# Mutations in a minibinder against an Actinomycetes carrier domain-containing protein

Target sequence: MGELGAAWPPCRNRPWPRPAGERSGGGAVPAGGEDGLSGELLSVWRQLFGFTVGVSDSFWELGGNSLLAVRMASLMRERGLPSLHPRLLYLNPTVRQLAVALRG

Starting minibinder, 74 residues: SLEELLEDLARDPDVDPEEMGFWFIMIYRYLRRNFGEEAIRRFVEIFRRILRKYFGMSDEEIEEFIEELLREAQ

The predicted pose of the binder on its target:
């Protein structure tokens, strides 16, 4: 694993200036993150990409790749979130879509 | 490490060998596009260990499975 671990390309950190899901102060997010899964996914993606992301941003358009997706699955497991299956990410590439699919 | 990440996936009781196969194809294609044969070879060895350790597959079953996955990924 040495070369893969050492030679992994960095996350493609794109300065993504606007979180798409943060439009108004009248948010439906209750104290403590009522959007539960969506909020956790946004936090995971922020950790993966290094910038704040919106619920409608595509994982792949943000610069995601297969190795980053594996890291996402691991982070989700560490946080006790539902299992990430690769098919779900391909079919549901945004936080909004993925949260719905994972609640299924 | 990639091995640790794949082990985390394999520990999930909802993950079966077919789901691991999806991960294999995704990673294999990425490595083929962005790295060389050495990286692929090491990834395949890790994947074999995971299949043996977490899914109890025999060496014959593993090789047949890898062969199918490589055909799919081509």

The target was a carrier domain-containing protein from Actinomycetes, or possibly one domain of it. The site centered on a helical stretch from Ser66 to Arg77 and a second segment from Ser83 to Tyr90, combining nonpolar residues (Leu67, Ala69, Val70, Ala73, Pro86) with polar and basic ones. Nothing was measured in the laboratory; all structures and outcomes were computed.

## 1. F35Q

Variant F35Q, assessed against the target, showed essentially no change in predicted affinity. In binder helix 2, Phe35 had rested against target Pro9, whereas glutamine found no lasting partner. The pose shifted and binder Leu2 left target Trp8, suggesting that neither contact contributed much. The starting design was retained.

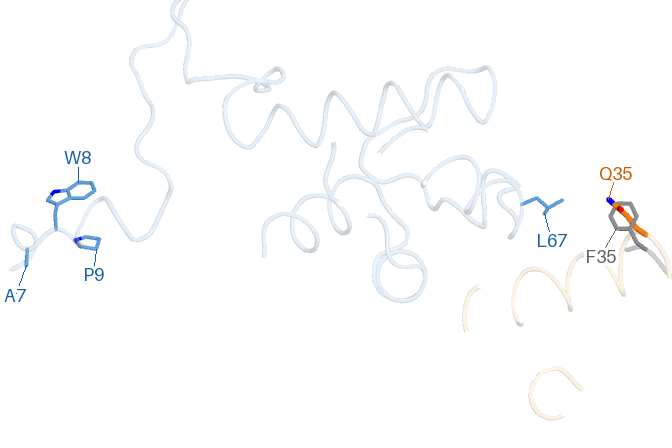
F35Q near target Trp8, Pro9 and Leu67, with the old side chain in gray, the new one in orange and target residues in blue. Throughout, dashed lines are the polar contacts of just the one model drawn; only those that persist from model to model count as bonds in the text.

## 2. E38R

The predicted effect of E38R on binding was neutral, and it was not kept. Although the pose shifted, neither side chain at this helix 3 position engaged the target consistently, which probably explains why the charge reversal was tolerated.

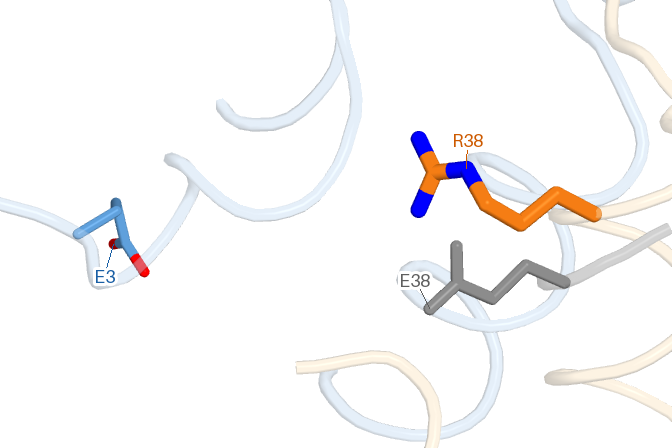
E38R, shown with target Glu3.

## 3. L2R+E19R+F22Y

For binding the target, L2R+E19R+F22Y was predicted to be strongly detrimental. Previously, binder Leu2 had touched target Trp8, Glu19 had hydrogen-bonded to target His85, and Phe22 had lain against target Pro86 and Arg87. The new design could not be placed reliably. Added arginines may have suited the basic site poorly, but no single mutation could be blamed.

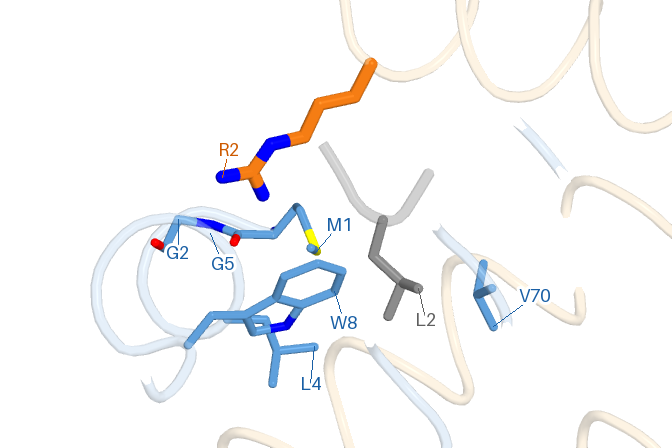
L2R, shown with target Leu4, Trp8 and Val70.

## 4. W23E

Variant W23E showed a large loss in predicted affinity. From binder helix 2, Trp23 had covered target Ala69, Val70, Ala73 and Pro86; with glutamate, no dependable pose emerged. A carboxylate is costly to remove from water and presumably could not replace a broad aromatic ring on this nonpolar patch.

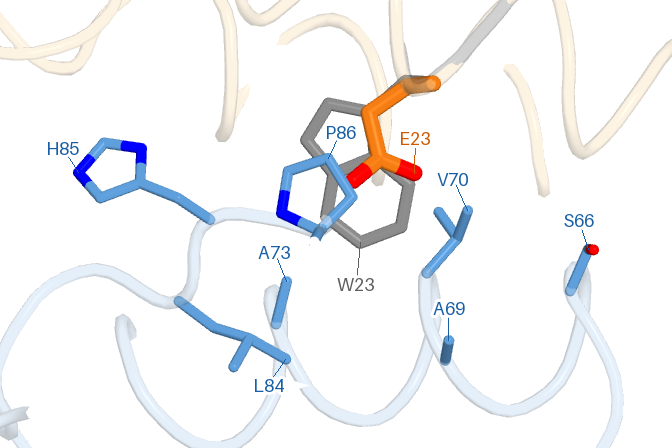
W23E, shown with target Ala69, Val70, Ala73 and Pro86.

## 5. W23I

The predicted effect of W23I on binding was detrimental. Isoleucine kept the position hydrophobic, yet the binder's placement was again uncertain. The loss was milder than with glutamate, suggesting that nonpolar character helped but that the patch also called for the size or shape of tryptophan.

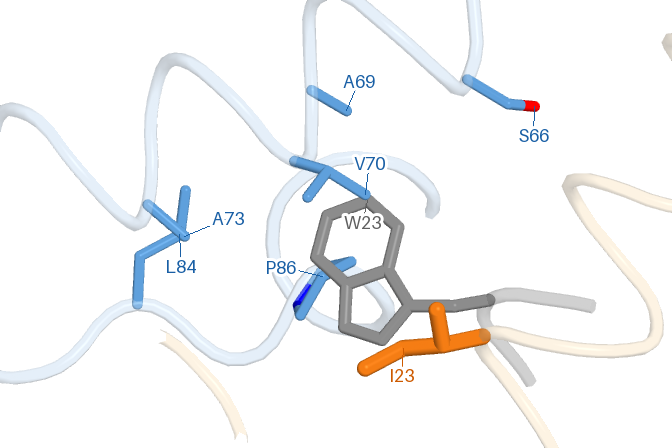
W23I, shown with target Ala69, Val70, Ala73 and Pro86.

## 6. E19D

In terms of modelled binding, E19D was strongly beneficial, giving a new best design so far. Like glutamate, Asp19 in binder helix 2 hydrogen-bonded to target His85 and packed against His85 and Pro86. Elsewhere, binder Leu9 gained contact with target Ala73, while binder Met26 lost target Pro86. The shorter acid may have seated the helices better, although the contacts did not explain so large a gain.

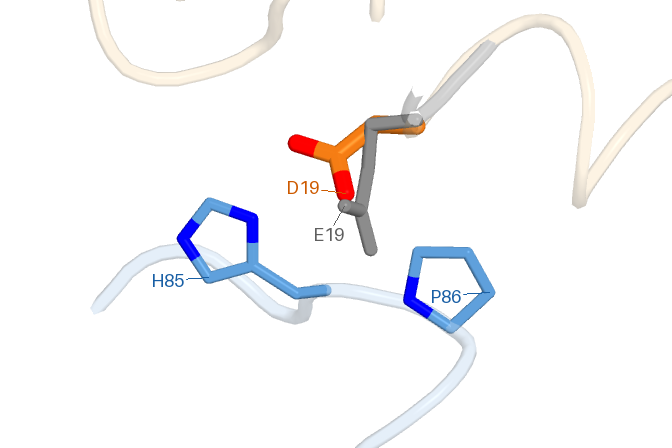
E19D, shown with target His85 and Pro86.

## 7. L5D

Variant L5D, compared with the best design so far, showed no appreciable change in predicted affinity and was set aside. In binder helix 1, Leu5 had packed against target Val70 and Arg71. Aspartate instead touched target Ser74 and formed a salt bridge with Arg71, while binder Leu6 reached target Val70 in a shifted pose. The new contacts apparently balanced the lost one.

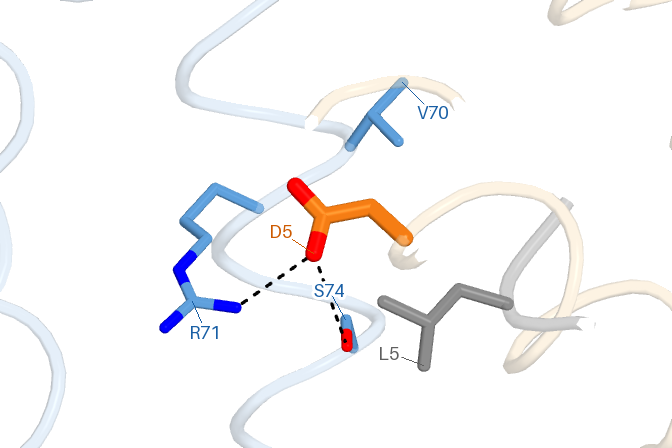
L5D, shown with target Val70, Arg71 and Ser74.

## 8. D12E+R29I+R33E

The computed effect of D12E+R29I+R33E on binding was strongly detrimental. Binder loop residue Asp12 had formed a salt bridge with target Arg77 and a hydrogen bond with Ser83, whereas binder Arg29 and Arg33 had no stable target partners. The variant had no reliable pose. A longer acid might have disturbed the loop's interactions, but the two helix 2 mutations could also have been responsible.

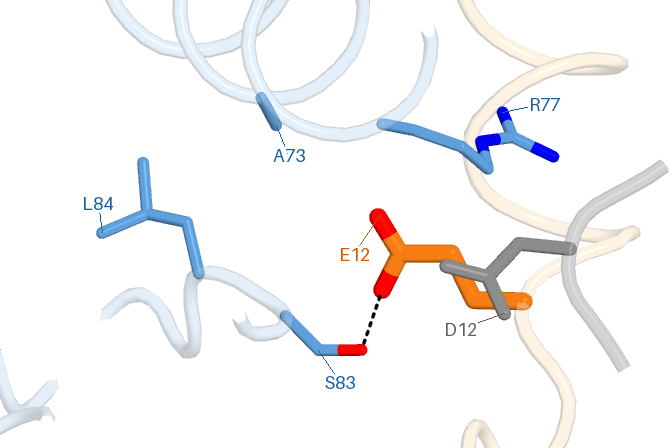
D12E, shown with target Arg77 and Ser83.

## 9. D8A

For binding the target, D8A was predicted to be detrimental. In binder helix 1, Asp8 had hydrogen-bonded to target Ser74 and engaged Arg77 through a salt bridge and a backbone hydrogen bond. Alanine only grazed both residues, and binder Arg11 now lay near target Arg77. Removing the acid probably both cost attraction and introduced repulsion between the arginines.

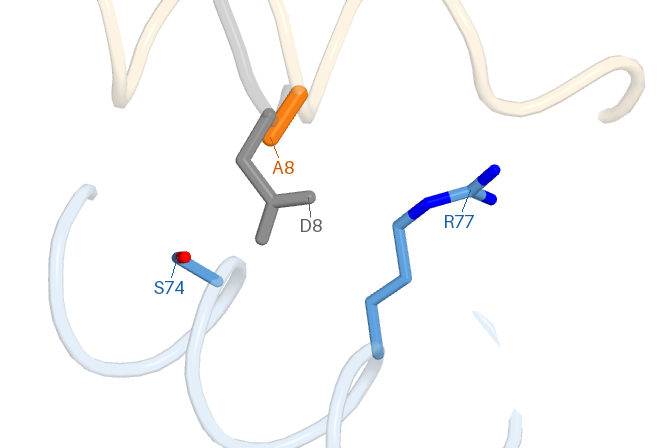
D8A, shown with target Ser74 and Arg77.

## 10. L9V

Variant L9V showed a large gain in predicted affinity, and the mutation joined E19D in the best design so far. In binder helix 1, Leu9 had packed against target Ala73, while valine only brushed target Val70, Ala73 and Arg77. Binder Leu6 replaced Leu5 against target Val70. The smaller side chain may have let the helix settle more favorably, since its own contacts did not account for the gain.

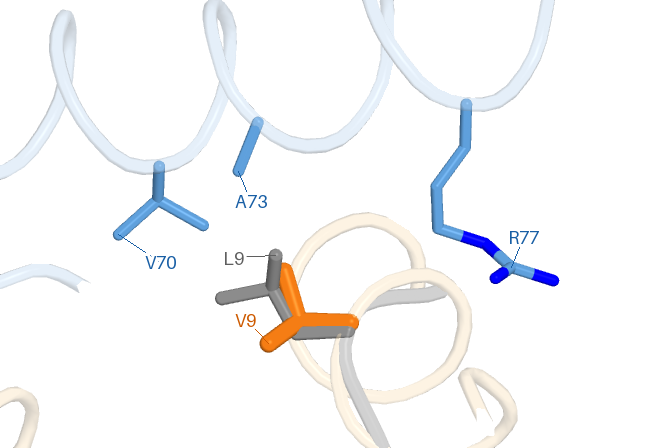
L9V, shown with target Val70, Ala73 and Arg77.

## 11. Y30W

The predicted effect of Y30W on binding was detrimental. Tryptophan in binder helix 2 met the same target residues as tyrosine: Asn65, Ser66 and Leu67. However, the pose moved, separating binder Leu6 from target Val70 and binder Ile27 from target Leu67. The larger ring was perhaps accommodated at the expense of packing elsewhere.

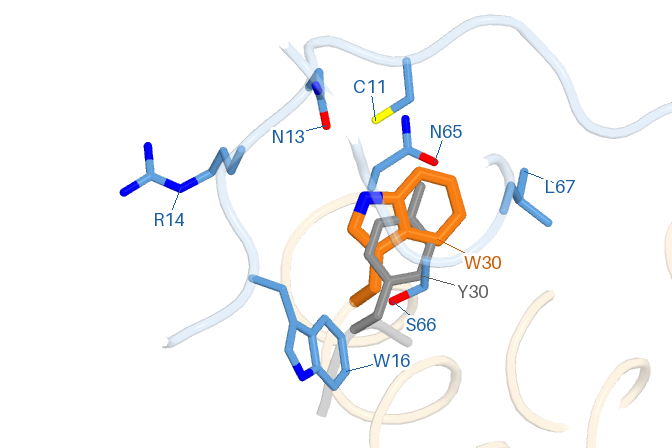
Y30W, shown with target Asn65, Ser66 and Leu67.

## 12. I27V+Y30R+L31F

In terms of modelled binding, I27V+Y30R+L31F was strongly detrimental. All three mutations lay in binder helix 2, and the pose shifted. Val27 kept target Leu67 but lost Val70, and binder Arg30 kept target Asn65 and Leu67 but lost Ser66. Binder Phe31 only skimmed target Leu4 and Leu67, where leucine had made no lasting contact. Thinner packing was a plausible cause, although the individual contributions were unresolved.

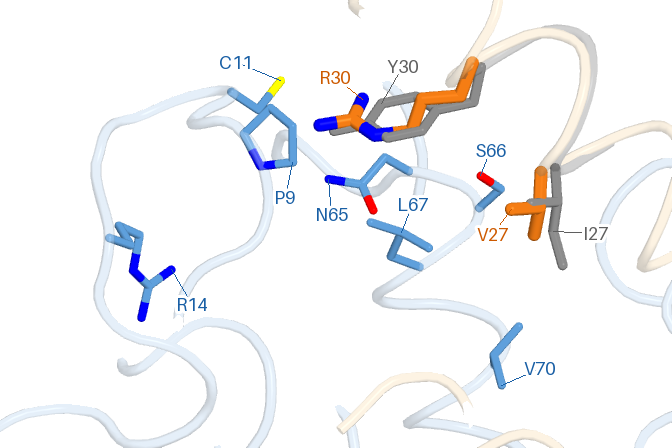
Y30R and I27V, shown with target Asn65, Ser66, Leu67 and Val70.

## 13. L5D+F22M+I40V

Variant L5D+F22M+I40V showed a gain in predicted affinity and became the best design so far. Where binder Leu5 had touched only target Arg71, aspartate formed a salt bridge with it and also met target Val70 and Ser74. Binder Met22 preserved phenylalanine's contacts with target Pro86, Arg87 and Tyr90, and position 40 in helix 3 still had no consistent partner.

In the shifted pose, binder Asp8 packed against target Ser74, Val9 against target Ala73, and Tyr30 hydrogen-bonded to target Asn65, although binder Ile27 lost target Leu67. L5D alone had been neutral before L9V was introduced, so the gain could be assigned only to the combination.

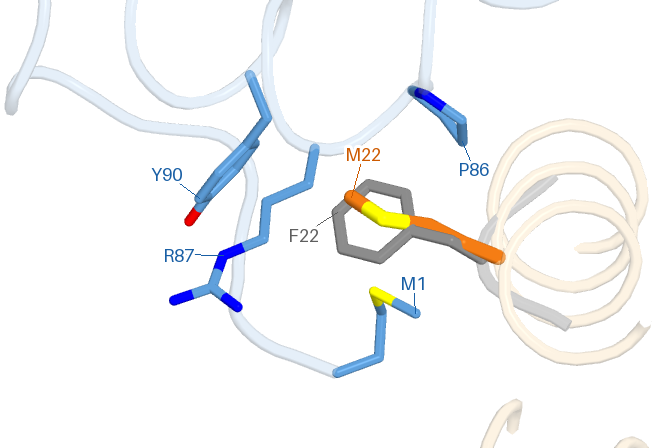
F22M, shown with target Pro86, Arg87 and Tyr90.

## 14. L6E+D14E+W23F

The computed effect of L6E+D14E+W23F on binding was strongly detrimental. Binder Leu6 had rested on target Val70, binder Trp23 had covered the nonpolar patch, and Asp14 in the binder loop had lightly touched target Ser83 and His85. No trustworthy pose remained. A charge near target Val70 and a smaller ring could each have weakened hydrophobic packing, but neither was tested alone.

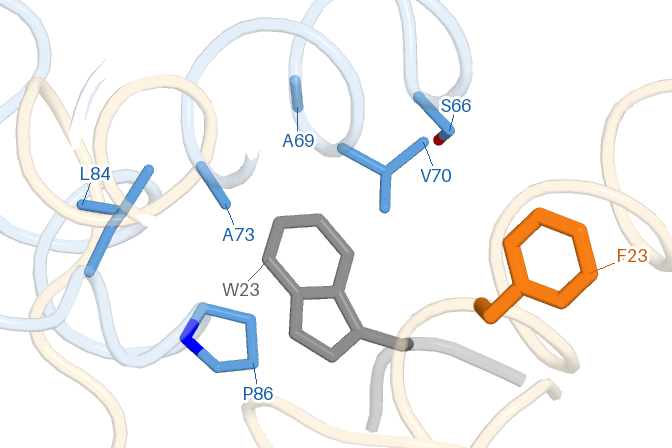
W23F, shown with target Ala69, Val70, Ala73 and Pro86.

## 15. D19K

For binding the target, D19K was predicted to be detrimental. Lysine gave up aspartate's hydrogen bond to target His85 and its packing against His85 and Pro86. As the pose moved, binder Met22 lost target Arg87 and Tyr90. New contacts from binder Trp23 to target Leu84 and His85, and from binder Met26 to target Ser66, apparently did not compensate. Both length and positive charge may have counted against lysine.

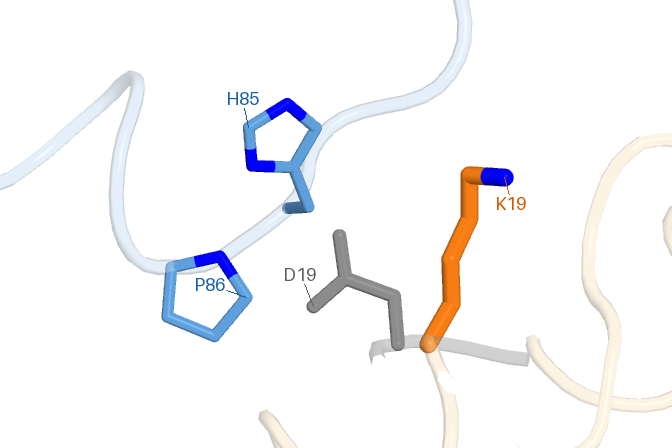
D19K, shown with target His85 and Pro86.

## 16. Y30H

Variant Y30H showed essentially no change in predicted affinity and was not adopted. In a shifted pose, histidine still packed against target Asn65 and Leu67 but lacked tyrosine's hydrogen bond to Asn65. A ring of moderate size thus seemed to matter more than that bond.

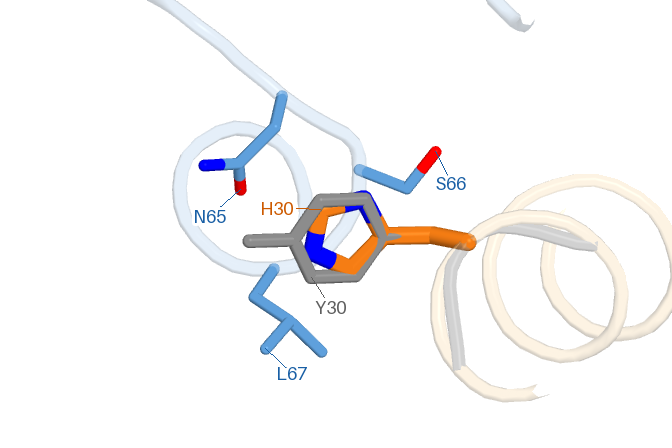
Y30H, shown with target Asn65, Ser66 and Leu67.

## The best design and the target's preferences

Design 13 was the best overall. It carried L5D+L9V+E19D+F22M+I40V, had a confidently modelled interface and was predicted to bind far better than the starting design.

Its sequence: SLEEDLEDVARDPDVDPEDMGMWFIMIYRYLRRNFGEEAVRRFVEIFRRILRKYFGMSDEEIEEFIEELLREAQ

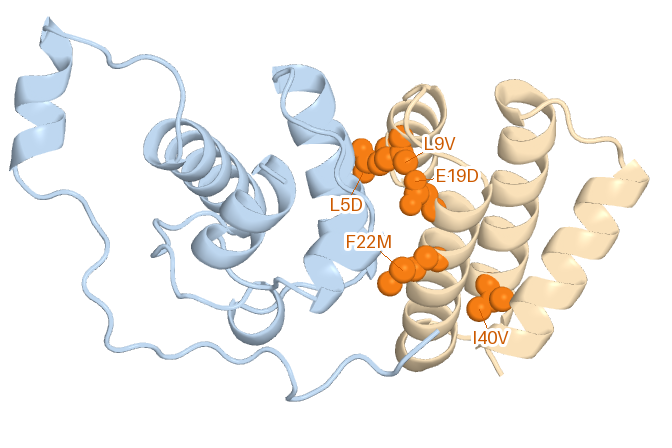
The whole final complex, with the target in pale blue, the binder in pale orange and side chains that differ from the start as orange spheres.

The predictions favored a hydrophobic center built on binder Trp23, covering target Ala69, Val70, Ala73 and Pro86, with binder Leu6 and Ile27 also on target Val70. Around it, they favored short acids: binder Asp8 facing target Ser74 and Arg77, binder Asp19 facing target His85 and, less certainly, binder Asp12 facing target Arg77 and Ser83. Valine was preferred to leucine at binder position 9, and tyrosine or histidine suited position 30. Binder Asp5, Met22 and Val40 were favored as a group.

The predictions argued against replacing binder Trp23, removing the acid at position 8, placing lysine at position 19 or enlarging position 30 to tryptophan. Both large predicted gains came from shortening a side chain by one carbon while preserving its chemistry.